Trying side chains on a minibinder for a fungal glutathione peroxidase

The starting design was a 72-residue minibinder that laid two helices and their connecting loop against a glutathione peroxidase from Agaricomycetes. All structures and binding outcomes here were computed, and none was measured.

Target: MAVKDTVETAIAGNTITIFSKTYCPYCRRAKALLKEEFPEAKTEILELDDMDEGSAIQDYLWEKTKQRSVPNIFINQKHVGGCDAVVALNSQGKLAELVASA

Starting binder: SHWTAAQVIEVLRDSVTHLSRPVVPPDILAAHVKLLEEAERDARVAPMSEKDRAEIERLLRQVRAMLESHMQ

A model of the two together, with the target as the first chain:
């Protein structure tokens, strides 16, 4: 499957899409926060370090969003950003608004 | 952990990025200490080219120095 199709299918098909690496501490923090706050939200996590095309996915995400780093997070097809962005939006109550906006 | 040479390099490069921030939370620092330990262990046993070994050794020194800097 082409990298674009993989990325766009995950984003379109889920309330929360997390591009992640299994070892990454900020990824673990973001996943934990999102699971705690939105346990019922349909979530797909792509562990890029477990995928042959993981680096190509990061390159595509750079072209799409100007962010290559993980965690790289989308909520209802909107690019949120990384761990810092999720923590900030959550503290402002805005993350719940994004999750509910479907 | 059974990281390949390429995975060790990727893990260490991600540590450099995260540790380049001026303030790093204590739990994140502790996690990077553990990642450094895992990278060191796997680098001793993983098959690798001379080029990869040199890069890994460079990254190990860099991550160690950055962790020490944050812990002062």
């Amino acid at each position: 499957m082409a990298v674009k199709d993989t990325v766009e299918t995950a984003i379109a098909g889920n309330t929360i899409t997390i591009f992640s690496k299994t070892y990454c501490p900020y990824c673990r923090r973001a996943k934990a926060l999102l699971k705690e706050e939105f346990p019922e939200a349909k979530t797909e996590i792509l562990e890029l370090d477990d995928m042959d095309e993981g680096s190509a996915i990061q390159d595509y995400l750079w072209e799409k969003t100007k962010q290559r780093s993980v965690p790289n997070i989308f909520i209802n097809q909107k690019h949120v950003g990384g761990c810092d962005a999720v923590v900030a939006l959550n503290s402002q109550g805005k993350l719940a608004e994004l999750v509910a906006s479907a | 952990s059974h990281w390949t040479a390429a995975q060790v390099i990727e893990v260490l490069r991600d540590s450099v990025t995260h540790l380049s921030r001026p303030v790093v939370p204590p739990d994140i620092l502790a996690a990077h200490v553990k990642l450094l330990e895992e990278a060191e262990r796997d680098a001793r046993v993983a098959p690798m080219s001379e080029k990869d070994r040199a890069e890994i050794e460079r990254l190990l020194r860099q991550v160690r120095a950055m962790l020490e800097s944050h812990m002062q």

On the binder's first helix, E10 and D14 formed salt bridges with target K21, V11 and D14 lay against target Y23, and H18 met target Y26. In the loop, binder R21 reached target Y26 and D84, while binder P25 rested on target R29. The second helix gathered I28, A31, H32 and L35 around the target's own P25, and its D27 paired with target R29.

The first trial swapped V to T at position 11, and predicted affinity decreased. Valine had rested against target Y23, and the variant could not be placed on the target with confidence. Threonine has nearly the same shape but trades a methyl for a hydroxyl, which suggests that this spot favors a nonpolar surface.

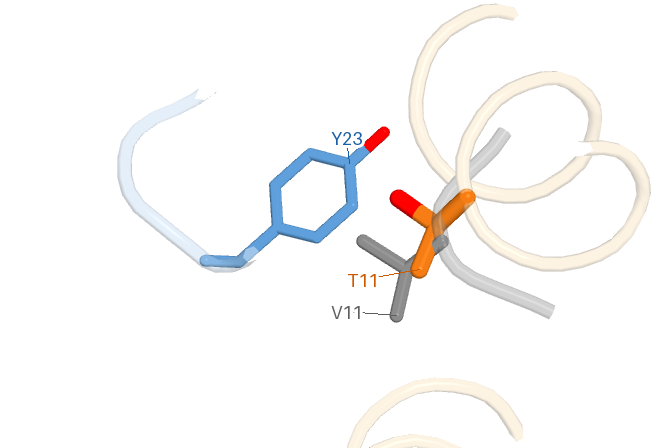
V to T at position 11 beside target Y23, with the old side chain in gray, the new one in orange and the target in blue. Each close-up shows one of several predicted models, with close polar atoms joined by dashes; some don't hold up in repeat predictions, and the text doesn't count them.

Next came I to Q at position 28 with L to Q at position 35, and computed binding went down sharply. Isoleucine had covered target P25, Y26 and R29, and leucine had covered target Y23 and P25. No reliable pose emerged with the glutamines. Polar amides probably suit these ring surfaces poorly, though the pair's effects could not be separated.

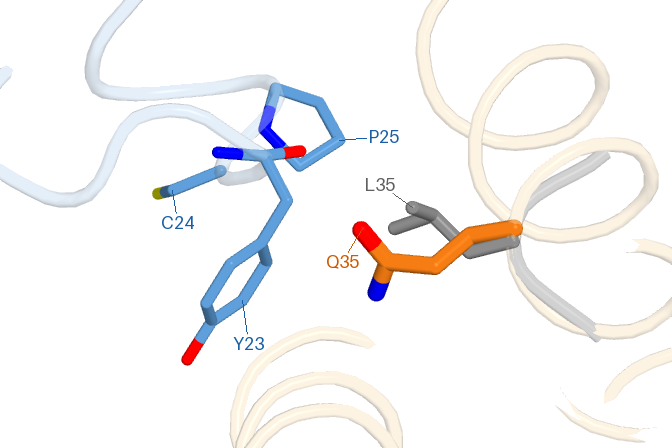
L to Q at position 35 near target Y23, C24 and P25, with the variant laid onto the earlier design's pose.

Swapping P to L at position 25 left predicted affinity about the same. The binder's loop proline had leaned on target R29, whereas leucine only grazed it, so that contact seemed to matter little. The starting design remained the current lead.

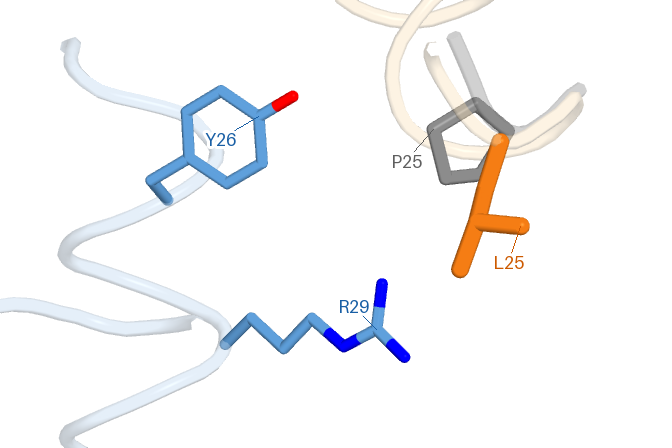
P to L at position 25, with target Y26 and R29.

With L to T at position 35, the design underperformed badly in silico. Leucine had spanned target Y23 and P25, and changing it alone was enough to leave the pose uncertain. Threonine is shorter and more polar, so it likely could not fill the same hydrophobic space.

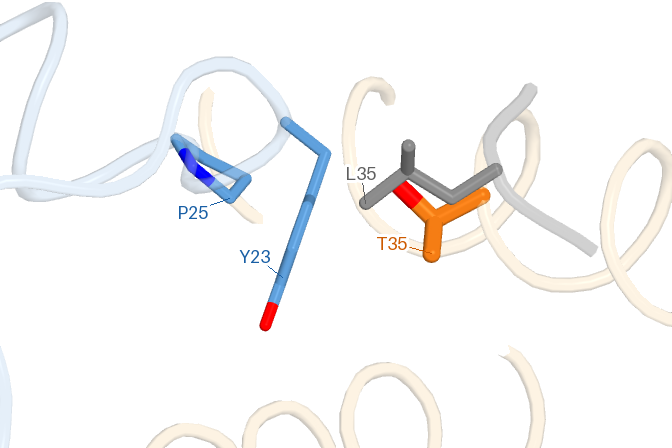
L to T at position 35, with target Y23 and P25.

The swap of T to S at position 4 brought a large increase in predicted affinity and became the current lead. Neither residue, in the loop before the first helix, kept steady contact with the target, so the contacts do not explain the gain.

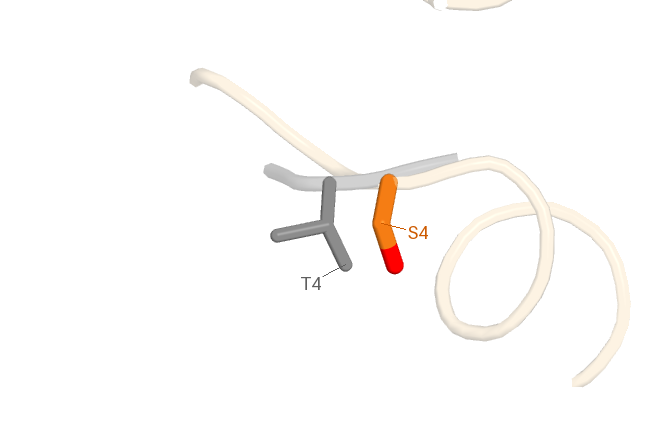
T to S at position 4, with no target residue close enough to be drawn.

W to R at position 3, together with P to A at position 26, outperformed the current lead in silico, and both swaps were carried forward. Tryptophan and arginine each only brushed target Y23, while binder position 26, on the second helix, had no lasting contact before or after. Any benefit may have been indirect, and neither swap can be credited alone.

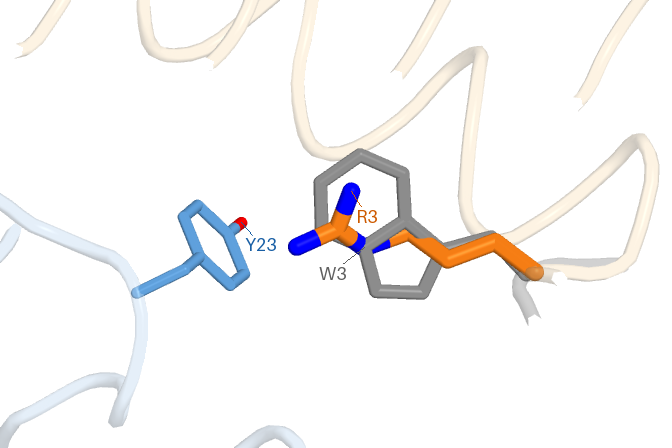
W to R at position 3, with target Y23.

Computed binding went down steeply with I to L at position 28. Leucine still met target P25, Y26 and R29, and binder D14 even gained packing against target K21. The contacts give no clear reason for the loss. Leucine branches farther from the backbone than isoleucine, and that shape may have fitted awkwardly.

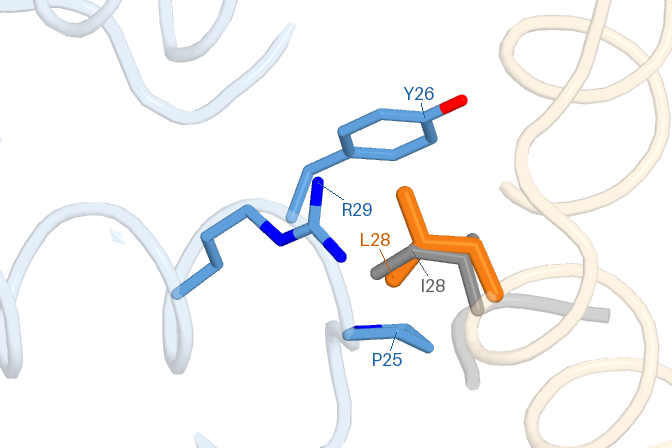
I to L at position 28, with target P25, Y26 and R29.

The trial of H to D at position 18 increased predicted affinity greatly, giving a new current lead. Histidine had lain against target Y26 and, in the preceding lead, hydrogen-bonded to the backbone of target V70. Aspartate kept only the Y26 contact, and binder R21 also lost its hydrogen bond to that tyrosine. Those bonds were evidently dispensable. A smaller, negatively charged side chain may suit this spot, although no new salt bridge appeared.

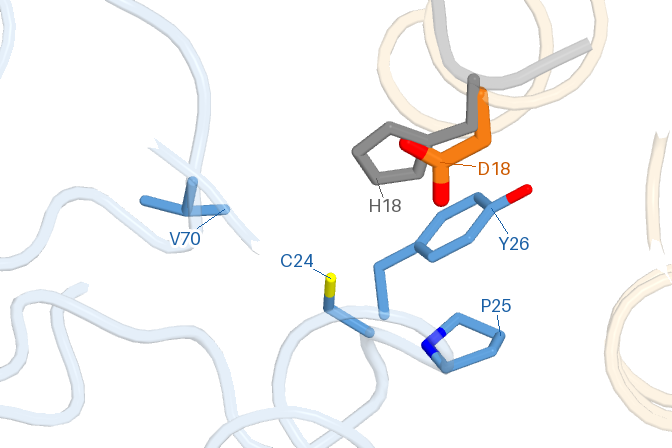
H to D at position 18, with target C24, P25, Y26 and V70.

V to S at position 11 and D to M at position 14 together underperformed by a wide margin in silico. Serine hardly reached target Y23, where valine had sat snugly. Methionine lay against target Y23 and C24 but could not keep aspartate's salt bridge to K21 or hydrogen bond to Y23. Binder E10 also lost packing on target K21, as did binder I28 on target R29. Either swap could have contributed.

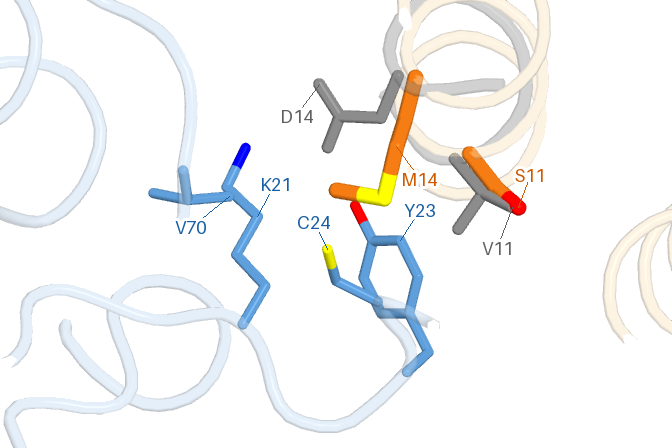
D to M at position 14 and V to S at position 11, with target K21, Y23, C24 and V70.

After H to V at position 32, computed binding held roughly steady, and the swap was not kept. Histidine had pressed against target P25. Valine scarcely touched it, and binder L35 slipped off it too, so some loosening around that proline appeared tolerable.

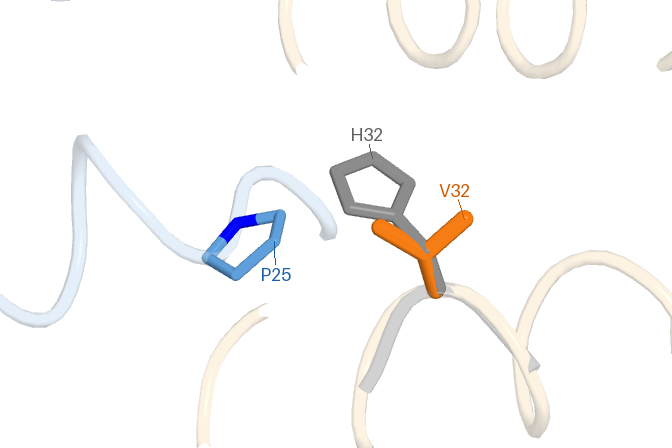
H to V at position 32, with target P25.

Predicted affinity decreased with D to Q at position 14. Like methionine, glutamine settled against target Y23 and C24 without the salt bridge to K21 or the hydrogen bond to Y23. Binder L35 also lost touch with target Y23. Both replacements were longer and uncharged, which suggests that the short carboxylate offered something packing could not replace.

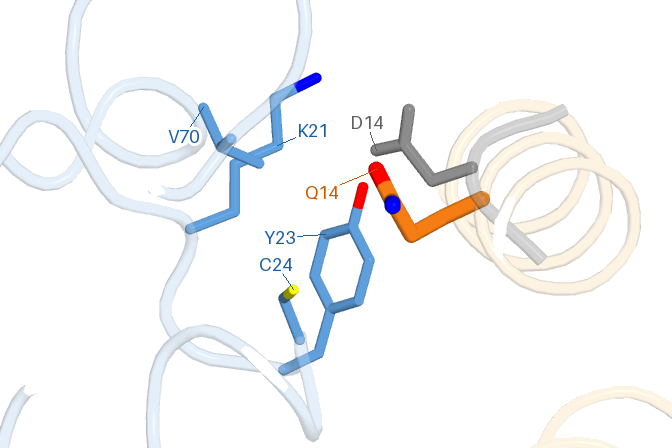
D to Q at position 14, with target K21, Y23, C24 and V70.

Pairing D to F at position 18 with I to M at position 28 sent computed binding far down. Phenylalanine kept aspartate's contact with target Y26 and added C24, while methionine held target P25 and Y26 but lost R29. Binder E10 no longer packed against target K21, nor binder P25 against target R29. The bulky ring may have crowded the site, but this trial alone could not assign the loss.

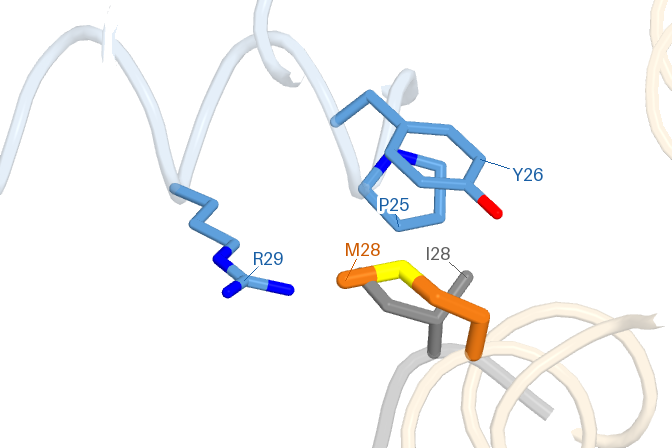
I to M at position 28, with target P25, Y26 and R29.

P to Q at position 25 performed on a par with the current lead in silico and was not carried forward. Glutamine replaced proline's packing on target R29 with a hydrogen bond to it. Proline, leucine and glutamine all fared alike, marking this loop position as permissive.

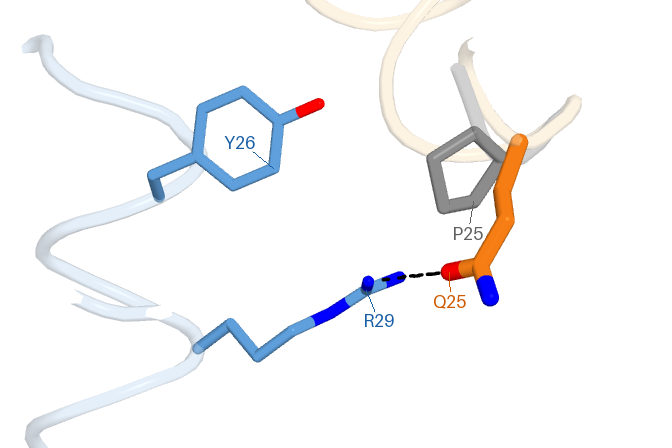
P to Q at position 25, with target Y26 and R29.

Trying V to I at position 11 made little difference to predicted affinity, so valine stayed. Both residues rested on target Y23. Set beside the threonine result, this suggests that an extra carbon is easier to accommodate here than a hydroxyl.

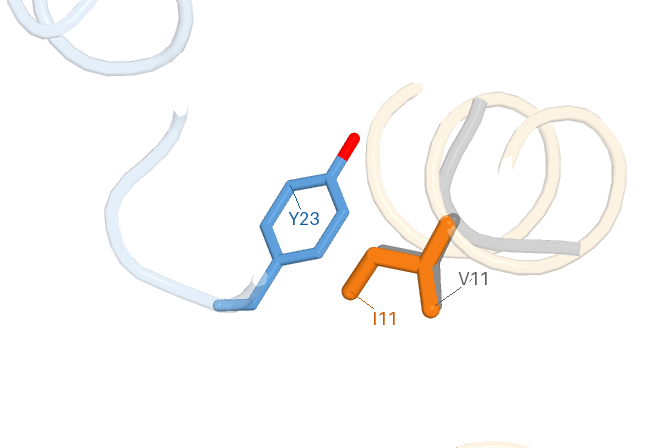
V to I at position 11, with target Y23.

On its own, I to M at position 28 left computed binding essentially level, and isoleucine was retained. Methionine covered the same target P25, Y26 and R29, although binder P25 came away from R29. Its flexible, unbranched chain may adapt where leucine could not. This result points to phenylalanine at position 18 as the likelier cause of the earlier pair's loss.

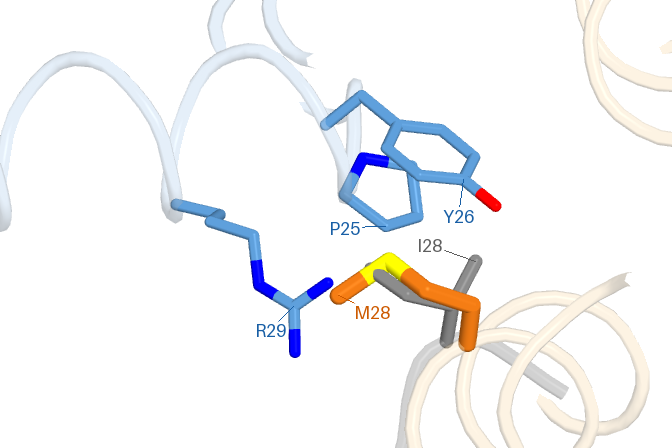
I to M at position 28 as a single swap, with target P25, Y26 and R29.

When V to I at position 11 was combined with D to K at position 18, predicted affinity decreased heavily. Isoleucine still met target Y23, and lysine kept the Y26 contact while hydrogen-bonding to the backbone of target V70. However, binder D14 lost its salt bridge to target K21 and its hydrogen bond to Y23, and binder E10 shifted its packing from K21 to Y23, hydrogen-bonding there too. Since isoleucine alone had been neutral, lysine's length or positive charge probably upset this network.

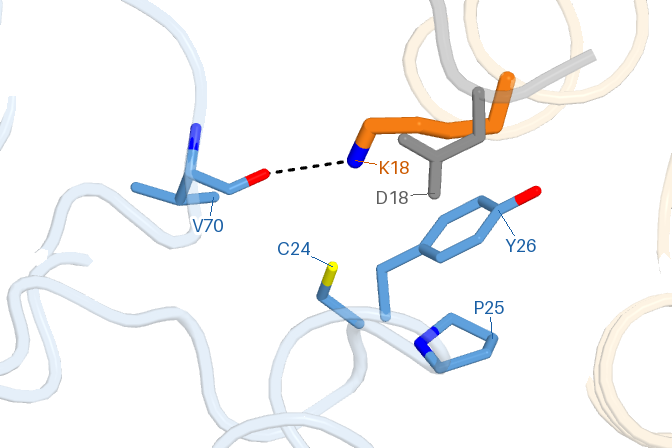
D to K at position 18, with target C24, P25, Y26 and V70.

With D to E at position 27, predicted affinity was about unchanged, and the current lead stood. The longer acid preserved the salt bridge to target R29, while binder P25 and I28 lost their packing against that arginine. The charge pairing seemed to work at either length.

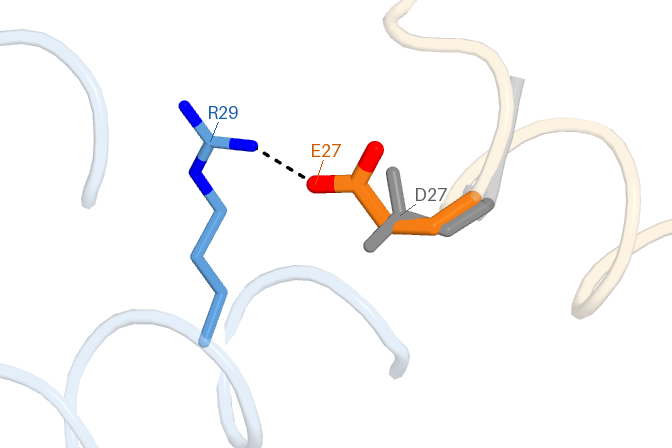
D to E at position 27, with target R29.

The best design overall carried W to R at position 3, T to S at position 4, H to D at position 18 and P to A at position 26. It far outperformed the start in silico, and its interface was modelled with confidence.

Final binder: SHRSAAQVIEVLRDSVTDLSRPVVPADILAAHVKLLEEAERDARVAPMSEKDRAEIERLLRQVRAMLESHMQ

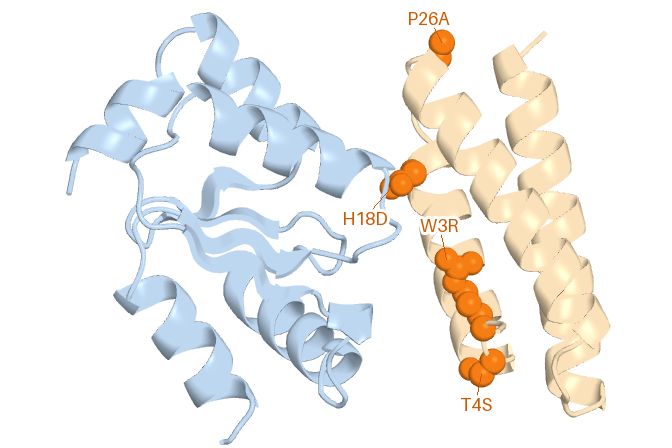
The whole final complex, with the target in pale blue, the binder in pale orange and the side chains that differ from the start as orange spheres.

For this target, the predictions favor hydrophobic cover over its Y23, P25 and Y26: valine or isoleucine at binder position 11, isoleucine or methionine at 28, and leucine at 35. They favor aspartate at 14, facing target K21 and Y23, and at 18, against target Y26. Either acid served at 27 opposite target R29. The salt bridges from binder E10 to target K21 and binder R21 to target D84 persisted in the final design, though neither binder residue was varied. Binder positions 25 and 32 accepted the swaps tried, while the gains involving 3, 4 and 26 had no clear explanation at the interface. The predictions argue against polar residues at 11 and 35, leucine at 28, loss of the charge at 14, and probably bulky or positive side chains at 18.